# Reading a nanobody's grip on a TPR-fold protein

The target is a MalT-like TPR region domain-containing protein from an unclassified *Mesotoga*, and the sequence here may be only one domain of it. TPR repeats are pairs of packed helices that stack side by side into a curved scaffold, often used for binding other proteins. The binder is a nanobody, a single antibody domain that reaches its target through three loops: CDR1, CDR2 and CDR3.

Target sequence: MVLGELGRTHMKFNDLIKARKYFNEALIIRRAIAKKNPNKTESQKDYAIALRGFGLTLMKKEDASRAIEYFEESLLIRKRLLEKCPERIDLKRDLSVILIDLGKAKMLIEDYGNALKLIGEALSIRRGIYQLEPERLVFLKDLRLNLSKMSLCLRKSGRKVEAYEFAEEAIMISERILDKSDDKQKSRIELVQRILEISELSDGLKKTSWLLKAREILENLEKQRTTYKSVRSLKAIIDAKLRS

Starting nanobody: QVQLVETGGGLVQAGGSLRLSCAASGRTSDIFTMAWFRQAPGTEREFVALIRKYGIEDYADSVKGRFVISRDNDKNMAYLQMNSLKSEDTAIYYCGAKRFPRLGSSTAAESYDYWGQGTQVTVSS

Predicted structure:
């Protein structure tokens, strides 16, 4: 709806006060409609979306406990919808999305144990979706993000060996995305980002090997006249890490 | 569905060497980790070595420096080169594979999805 679009636009321009205002107005409207239509799937979906939208405006450490409350209510709705329609992949995906958001909010308050459970539940859902539709690029991208968040949460918890394994799978999925994608340059940049993540979980020669692989990818992109500005900044980061 | 078949077991004198092979067939593109476990009579399966898709290896302390795991992703093969064998290495050796990383240790047998039938290694003194 228009209020949701206005809220997202203001998030892009970092006008958090206006974004919250528009998302709150959307939330009030959607809550009322959902209460009048408790058995209409679309009204309940719209309410869950509005709860998520407002919760996203609270994704800073000092506000994360409040974000969790909105995400938990959205989660409850999405679980009920999926119970009624267990075969719908869109509802499964919706559930995995809110589980990731809730996990990220838990990470902001340093509750890594519960964050890991939520992100792990999302991963189980996304592996199931992948098994059903393994060629769909959007589901591969969902899976890659989930693996990256698993790895980050494990790293923050001091579980470096486990974190490395999830980072390895994220690279494997990134290579599948590269094979299937139309924008090869963007996909190669995204692969470099996963390589940087796994390099932070590596020491000595293995870390150097990862960083050299990432640098080679970026140098080849420079030769290909890339339009992506992040190539230069990523290369600077890699070069700095190689000097230390 | 993945099938694993071990070969290369046998009788060898202490100090000798053997090379075990594990061939994977079926949906092998989903295999993330391949590992060797072993089981002596009256014991549970014990971790020996693992190798992940991008070449990361890990070994049980009892075999470090003597055993080398390797993997050929194009042939869907894993190998265990066992050197300086001791009588305590006598066991049935199982190849295991798993599709995805899971929370918990990759050295725990319950984290693996597929198993071969095993191959006997006997080290005589």

Residues are numbered sequentially along each chain, not by an antibody scheme.

## The site and the starting interface

The site lies almost entirely on helices. Its most striking feature is a run of target glutamates, E162, E165, E168 and E169. Beside them sits a greasy patch formed by L116, M150, L154 and F166. Towards the other edge are V161, Y164, M172, K206 and W210, a mix of nonpolar, aromatic and basic side chains.

The starting nanobody touched this surface with all three loops. In CDR1, D30 formed a salt bridge with the target's R176, and F32 lay against E165, E168 and E169. In CDR2, R52 formed salt bridges with E165 and E168, while K53, Y54 and I56 covered the M172, Y164 and K206 side. In CDR3, F100 contacted R127, P101 met E165, F166 and E169, L103 filled the greasy patch, the backbone of G104 hydrogen-bonded to E162, and S106 hydrogen-bonded to E165.

Everything that follows, structures and outcomes alike, was computed by a predictive model, and no experiment has tested it. Each round made one swap in the best design so far, the incumbent.

## CDR1 and the tip of CDR3: F32, G104 and L103

The first round tried F32Y in CDR1. The swap was predicted to strongly disfavor complex formation, so the incumbent stayed. F32 had rested on E165, E168 and E169; for Y32 the model could not settle on a reliable placement. The only chemical difference is an added hydroxyl, which may have been poorly accommodated in a spot that suited a purely nonpolar ring.

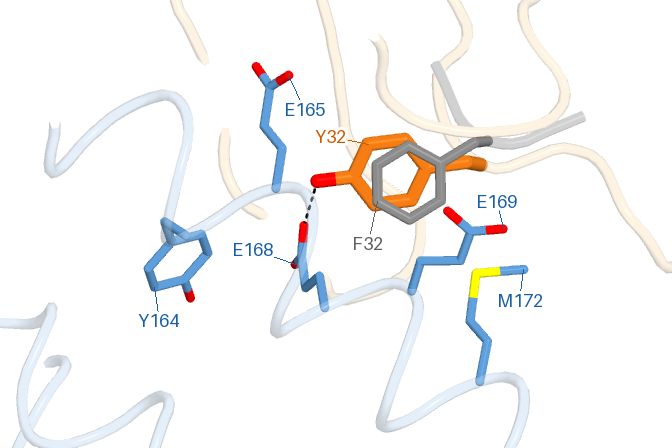
F32Y in CDR1, with the old side chain in gray, the new one in orange and target residues Y164, E165, E168, E169 and M172 in blue. The close-ups each come from a single predicted structure, whose polar contacts are dashed; the discussion ignores those that don't recur across predictions.

The next round took G104E, in CDR3. Against the incumbent, the G104E variant was predicted to lose on affinity by a wide margin, and it was dropped. G104 has no side chain, and its backbone hydrogen-bonded to the target's E162. No trustworthy pose emerged for E104. The swap added both bulk and a negative charge next to a glutamate, and either could plausibly have hurt.

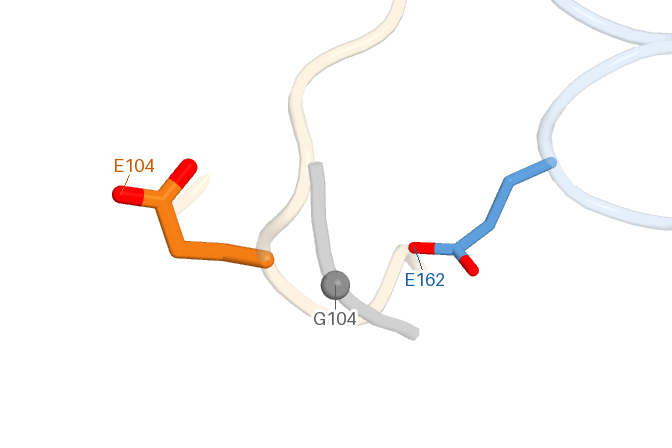
G104E in CDR3, beside target residue E162.

L103F followed, one position away. For binding to the target, it was predicted to be harmful, and the incumbent was kept. L103 had packed against L116, M150, L154 and F166, the heart of the greasy patch. F103 is just as nonpolar, but its position was not predicted with confidence. A likely reason is size: the patch may have had little room for a larger, rigid ring.

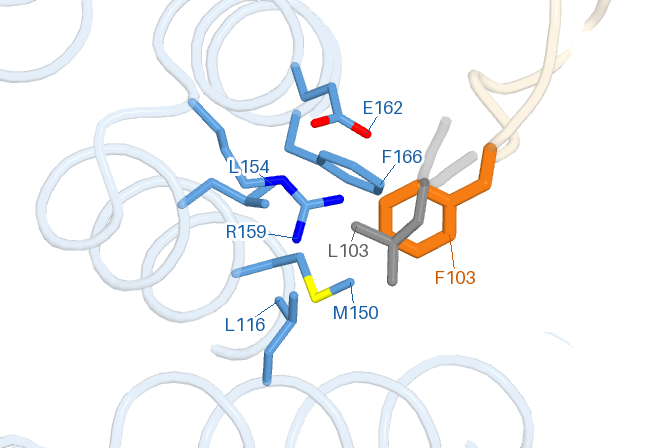
L103F in CDR3, with target residues L116, M150, L154, R159, E162 and F166.

## Across CDR2 and CDR3: Y54, F100, L103 and I56

Y54Q moved the work to CDR2. With this swap introduced into the binder, binding was predicted to improve, and the variant became the new incumbent. That is not what the contacts would suggest. Y54 had lain against E168, I171, M172 and E175 and hydrogen-bonded to E175, whereas Q54 made only slight contact with that neighborhood and with W210. I56 also lost its packing on K206. The listed contacts do not explain the gain; perhaps a smaller polar side chain simply suited this edge better than a bulky ring.

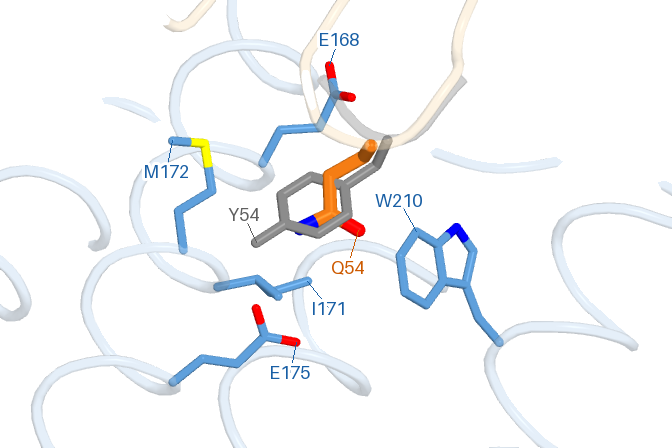
Y54Q in CDR2, with target residues E168, I171, M172, E175 and W210.

F100M, in CDR3, came next. It was predicted to strongly disfavor complex formation, and the Y54Q design remained the incumbent. F100 had packed on the target's R127, but M100 could not be placed reliably. Methionine is nonpolar too, so the loss may reflect the missing aromatic ring, which can sit favorably beside a positive charge.

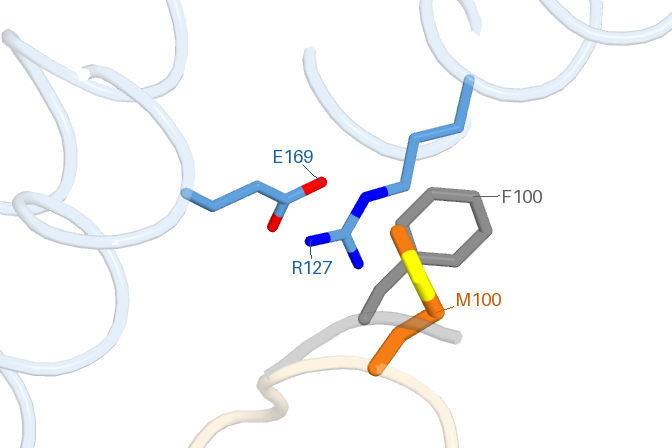
F100M in CDR3, with target residues R127 and E169.

The following round returned to the greasy patch with L103I. Against the incumbent, this variant was predicted to lose on affinity, and it was not carried forward. I103 kept all four of leucine's partners: L116, M150, L154 and F166. The contact list therefore gives no explanation. Isoleucine has the same number of atoms as leucine but branches closer to the backbone, so shape is a reasonable suspect.

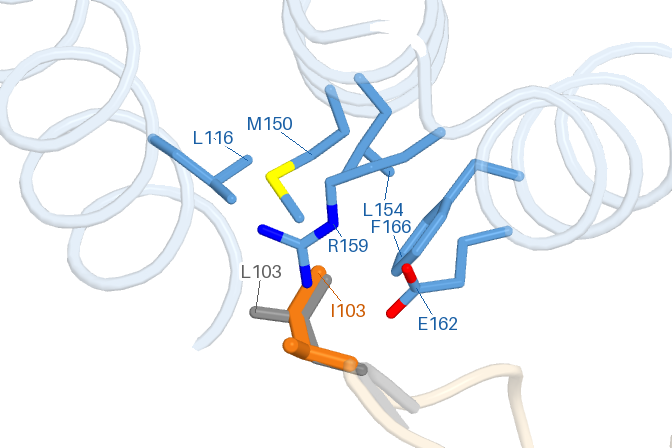
L103I in CDR3, with target residues L116, M150, L154, R159, E162 and F166.

I56Q was tried next, in CDR2. For binding to the target, the swap was predicted to be harmful, and the incumbent held. Both I56 and Q56 packed on the target's Y164, so the partner did not change, but the character of the side chain did. A polar amide pressed against an aromatic ring probably gains less than a greasy side chain does.

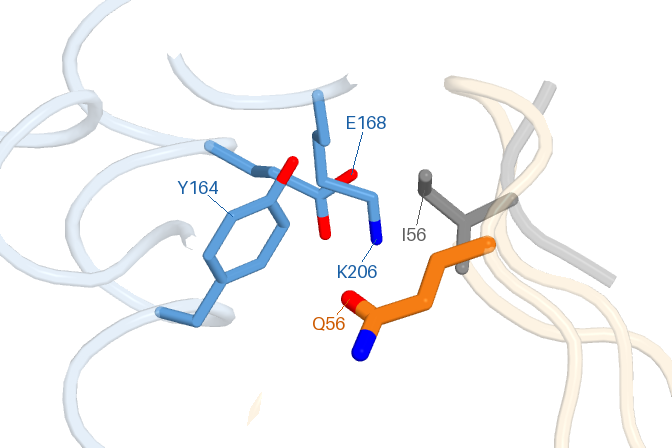
I56Q in CDR2, with target residues Y164, E168 and K206.

## Along the glutamates: R52, F32 and G104

R52T replaced a charged CDR2 residue with a small polar one. With it in the binder, binding was predicted to improve by a large margin, and the variant became the incumbent. On paper the swap gave up a lot, since R52 had formed salt bridges with both E165 and E168. T52 kept a single hydrogen bond, to E168. Around it, T33 gained a hydrogen bond to E165, the backbone of K53 gained one to E168, and Q54 now packed on Y164. Some packing by F32, K53 and L103 was lost. One reading is that the short threonine let neighboring residues settle closer to the glutamates, though the contacts alone cannot prove it.

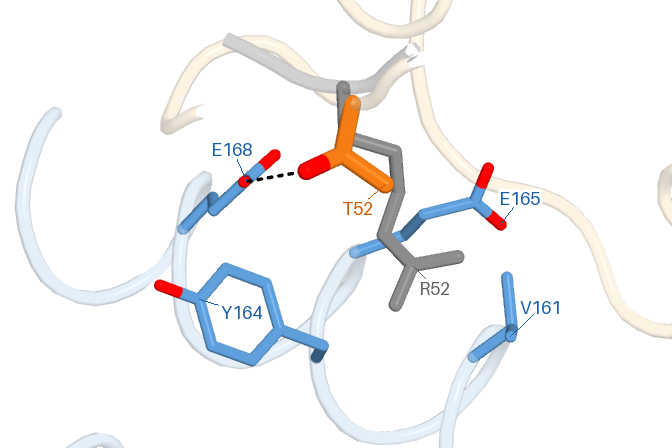
R52T in CDR2, with the old binder laid onto the new pose and target residues V161, Y164, E165 and E168.

With that design as the incumbent, F32 was revisited as F32N. The swap was predicted to disfavor complex formation, and it was set aside. F32 now packed on E168, E169 and M172, while N32 kept only a faint contact with E168, and I56 lost its packing on K206. Asparagine is smaller and polar, so it probably could not replace the nonpolar surface of the ring.

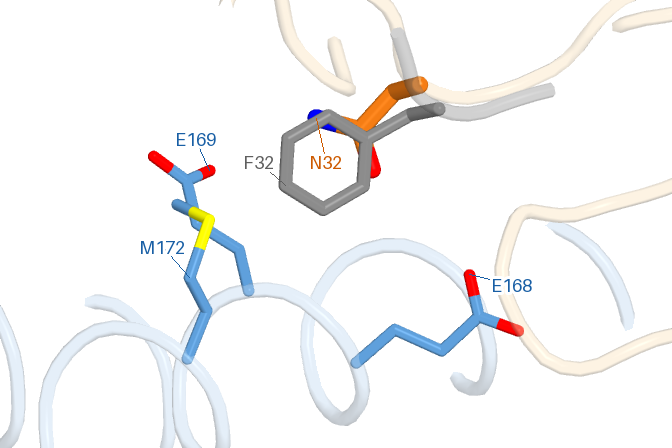
F32N in CDR1, with target residues E168, E169 and M172.

F32E was the next swap at the same position. Against the incumbent, the variant was predicted to lose heavily on affinity, and nothing was carried forward. The packing of F32 on E168, E169 and M172 gave way to an E32 without a dependable position. Here the chemistry is plain: a negative side chain facing glutamates would be expected to be repelled.

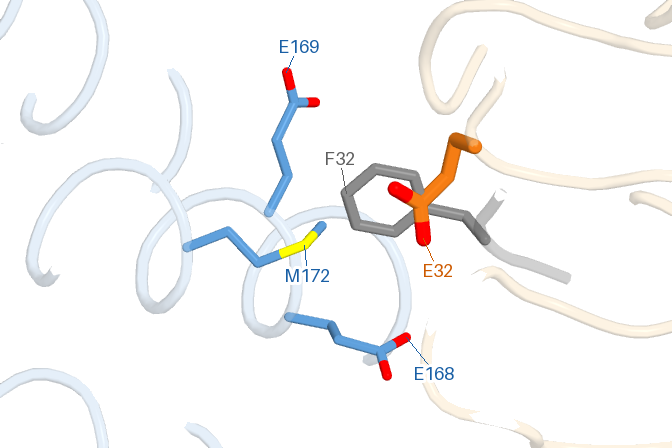
F32E in CDR1, with target residues E168, E169 and M172.

G104Y then put a large aromatic side chain at the CDR3 glycine. For binding to the target, it was predicted to be very harmful, and the incumbent remained. The backbone hydrogen bond from G104 to E162 was again replaced by a residue with no reliable placement. Tyrosine carries no charge, so repulsion cannot account for this result; lack of room for a side chain would fit both G104Y and the earlier G104E.

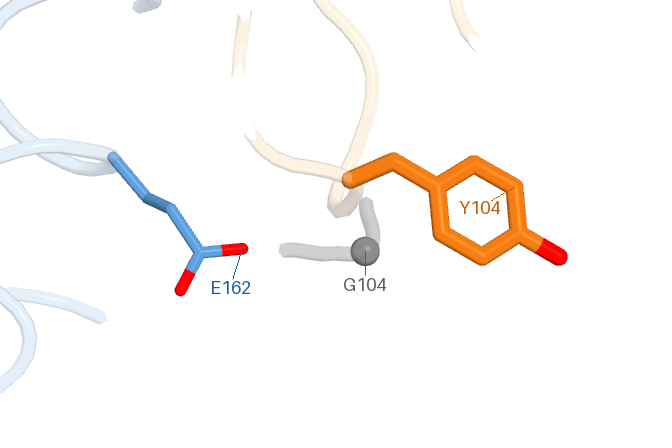
G104Y in CDR3, beside target residue E162.

## The outer strip of CDR2: I56, D58 and K53

I56L exchanged one greasy side chain for another. Once it was introduced, binding was predicted to improve, and the variant became the incumbent. I56 had packed on Y164 and K206; L56 kept Y164, gave up K206 and picked up V161. T52 also gained packing on Y164, while F32 lost its packing on E168. Trading contact with a charged lysine for contact with a nonpolar valine is a sensible match for leucine, and may be part of the gain.

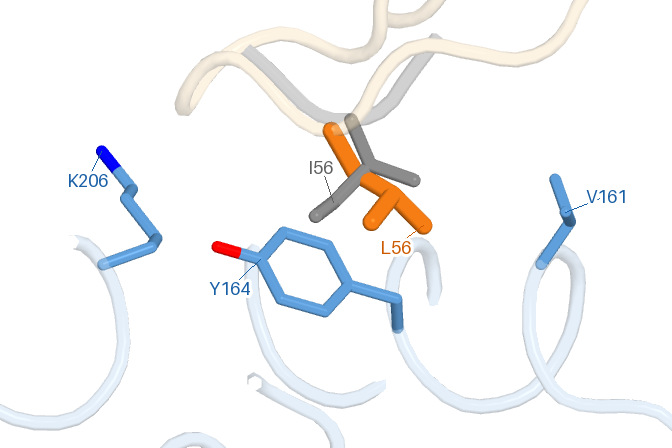
I56L in CDR2, with target residues V161, Y164 and K206.

D58L, two residues further on, was predicted to leave complex formation about unchanged, and the incumbent stayed. Both D58 and L58 made only marginal contact with V161. Even a change from charged to greasy probably matters little where a side chain hardly meets the target.

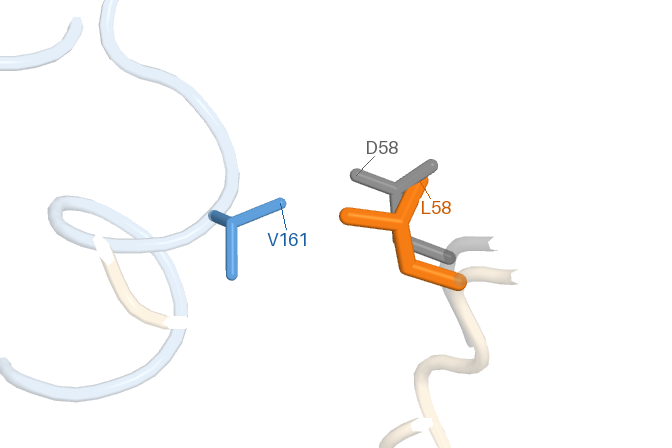
D58L in CDR2, beside target residue V161.

K53R was next. Against the incumbent, this variant was predicted to tie on affinity, so it was not adopted. The contact at this position was a hydrogen bond from the binder's backbone to the target's E168, and it survived the swap. Since the two side chains are also alike in charge, a near-neutral result makes sense.

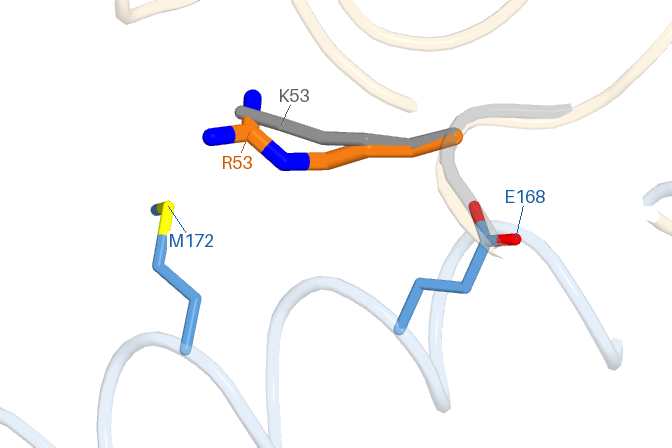
K53R in CDR2, with target residues E168 and M172.

## Where CDR1 and CDR2 meet the helices: T33, T52 and L50

T33L tested the CDR1 residue beside F32. For binding to the target, it was predicted to be very harmful, and the incumbent was kept. T33 had hydrogen-bonded to E165, and L33 only grazed it. F32 shifted its packing from E169 to E165 and E168, while L50 lost V161 and T52 lost Y164. The simplest inference is that a greasy side chain left the charged glutamate without a polar partner.

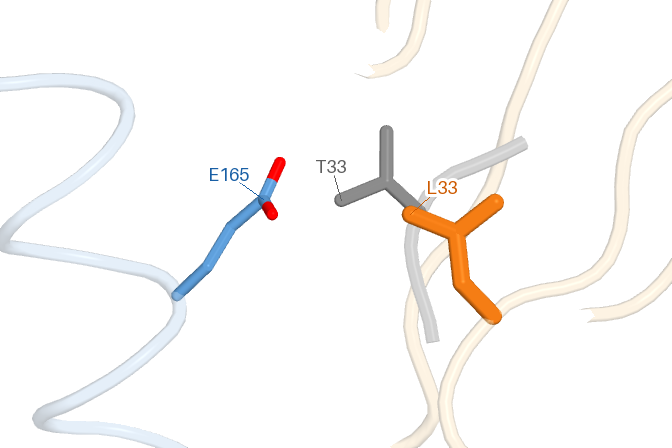
T33L in CDR1, beside target residue E165.

T52Q lengthened the CDR2 threonine while keeping it polar. With the swap in place, binding was predicted to weaken greatly, and the incumbent stood. T52 had packed on Y164 and hydrogen-bonded to E168; Q52 had no pose the model could support. Because glutamine can also form hydrogen bonds, its extra length is the likelier problem, which agrees with the earlier advantage of threonine over arginine.

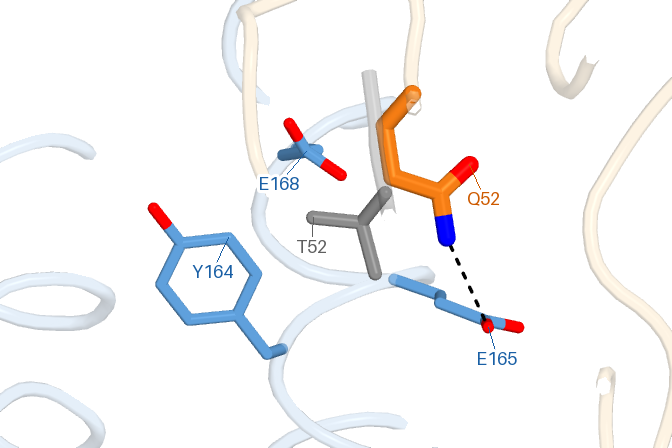
T52Q in CDR2, with target residues Y164, E165 and E168.

L50G removed a whole side chain from CDR2. It was predicted to strongly disfavor complex formation, and the incumbent was unchanged. L50 had packed on V161, and G50 held no lasting contact with the target. D30 regained its salt bridge with R176 and F32 packed on E165 and E168, but the T33 hydrogen bond to E165 disappeared, as did the packing of T52 on Y164 and L56 on V161. Losing the greasy side chain probably weakened this part of the interface, and glycine's flexibility may have added to the damage.

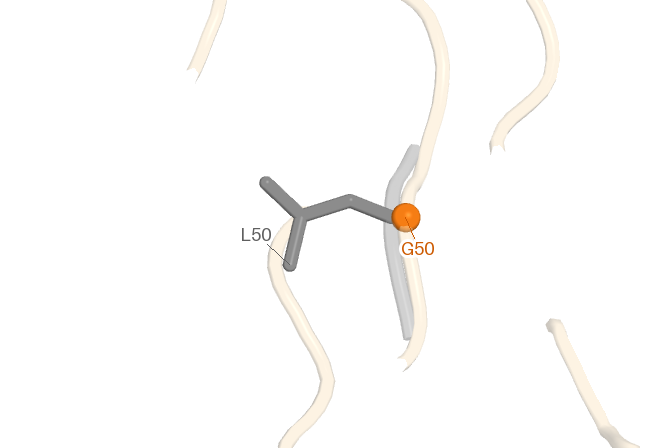
L50G in CDR2, with the old binder laid onto the new pose and no target residue close enough to be drawn.

## The resulting design

The best design overall was the starting nanobody carrying Y54Q/R52T/I56L, predicted to bind far better than the start, with a confidently modelled interface.

Final nanobody: QVQLVETGGGLVQAGGSLRLSCAASGRTSDIFTMAWFRQAPGTEREFVALITKQGLEDYADSVKGRFVISRDNDKNMAYLQMNSLKSEDTAIYYCGAKRFPRLGSSTAAESYDYWGQGTQVTVSS

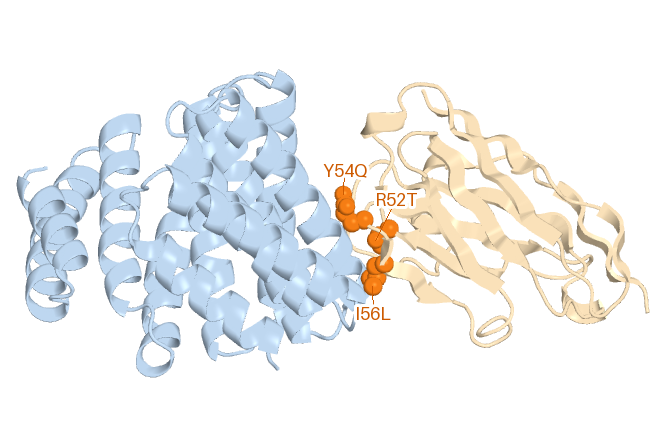
The whole final complex, with the target in pale blue, the binder in pale orange and the side chains that differ from the start as orange spheres.

## What this target wants from a binder

The predictions favored greasy side chains in specific places. Position 103 did best with leucine against L116, M150 and L154; phenylalanine and isoleucine both did worse, so shape seems to matter as well as greasiness. Position 56 favored leucine over isoleucine, and isoleucine over glutamine, beside Y164 and V161. Position 50 favored leucine over glycine. Position 32 favored phenylalanine over tyrosine, asparagine and glutamate, and position 100 favored phenylalanine over methionine, though that was tested only in an early design.

Near the glutamates, the predictions favored small polar groups. Threonine at 33 did far better than leucine, and threonine at 52 far better than arginine or glutamine. The arginine result carries a useful warning: a salt bridge that looks ideal on paper need not be the better choice. Position 54 favored glutamine over tyrosine, for reasons the contacts leave open.

G104 is best left as glycine, since both side chains tried there were predicted to be very harmful. Positions 53 and 58 tolerated the single swap each received and offer some freedom. K98, P101 and S106 also touch the target in the final model, but were never varied, so their importance remains untested.

What to avoid follows from this: negative charge facing the glutamates, long side chains at 52, any side chain at 104, and polar replacements for the greasy residues at 32 and 56.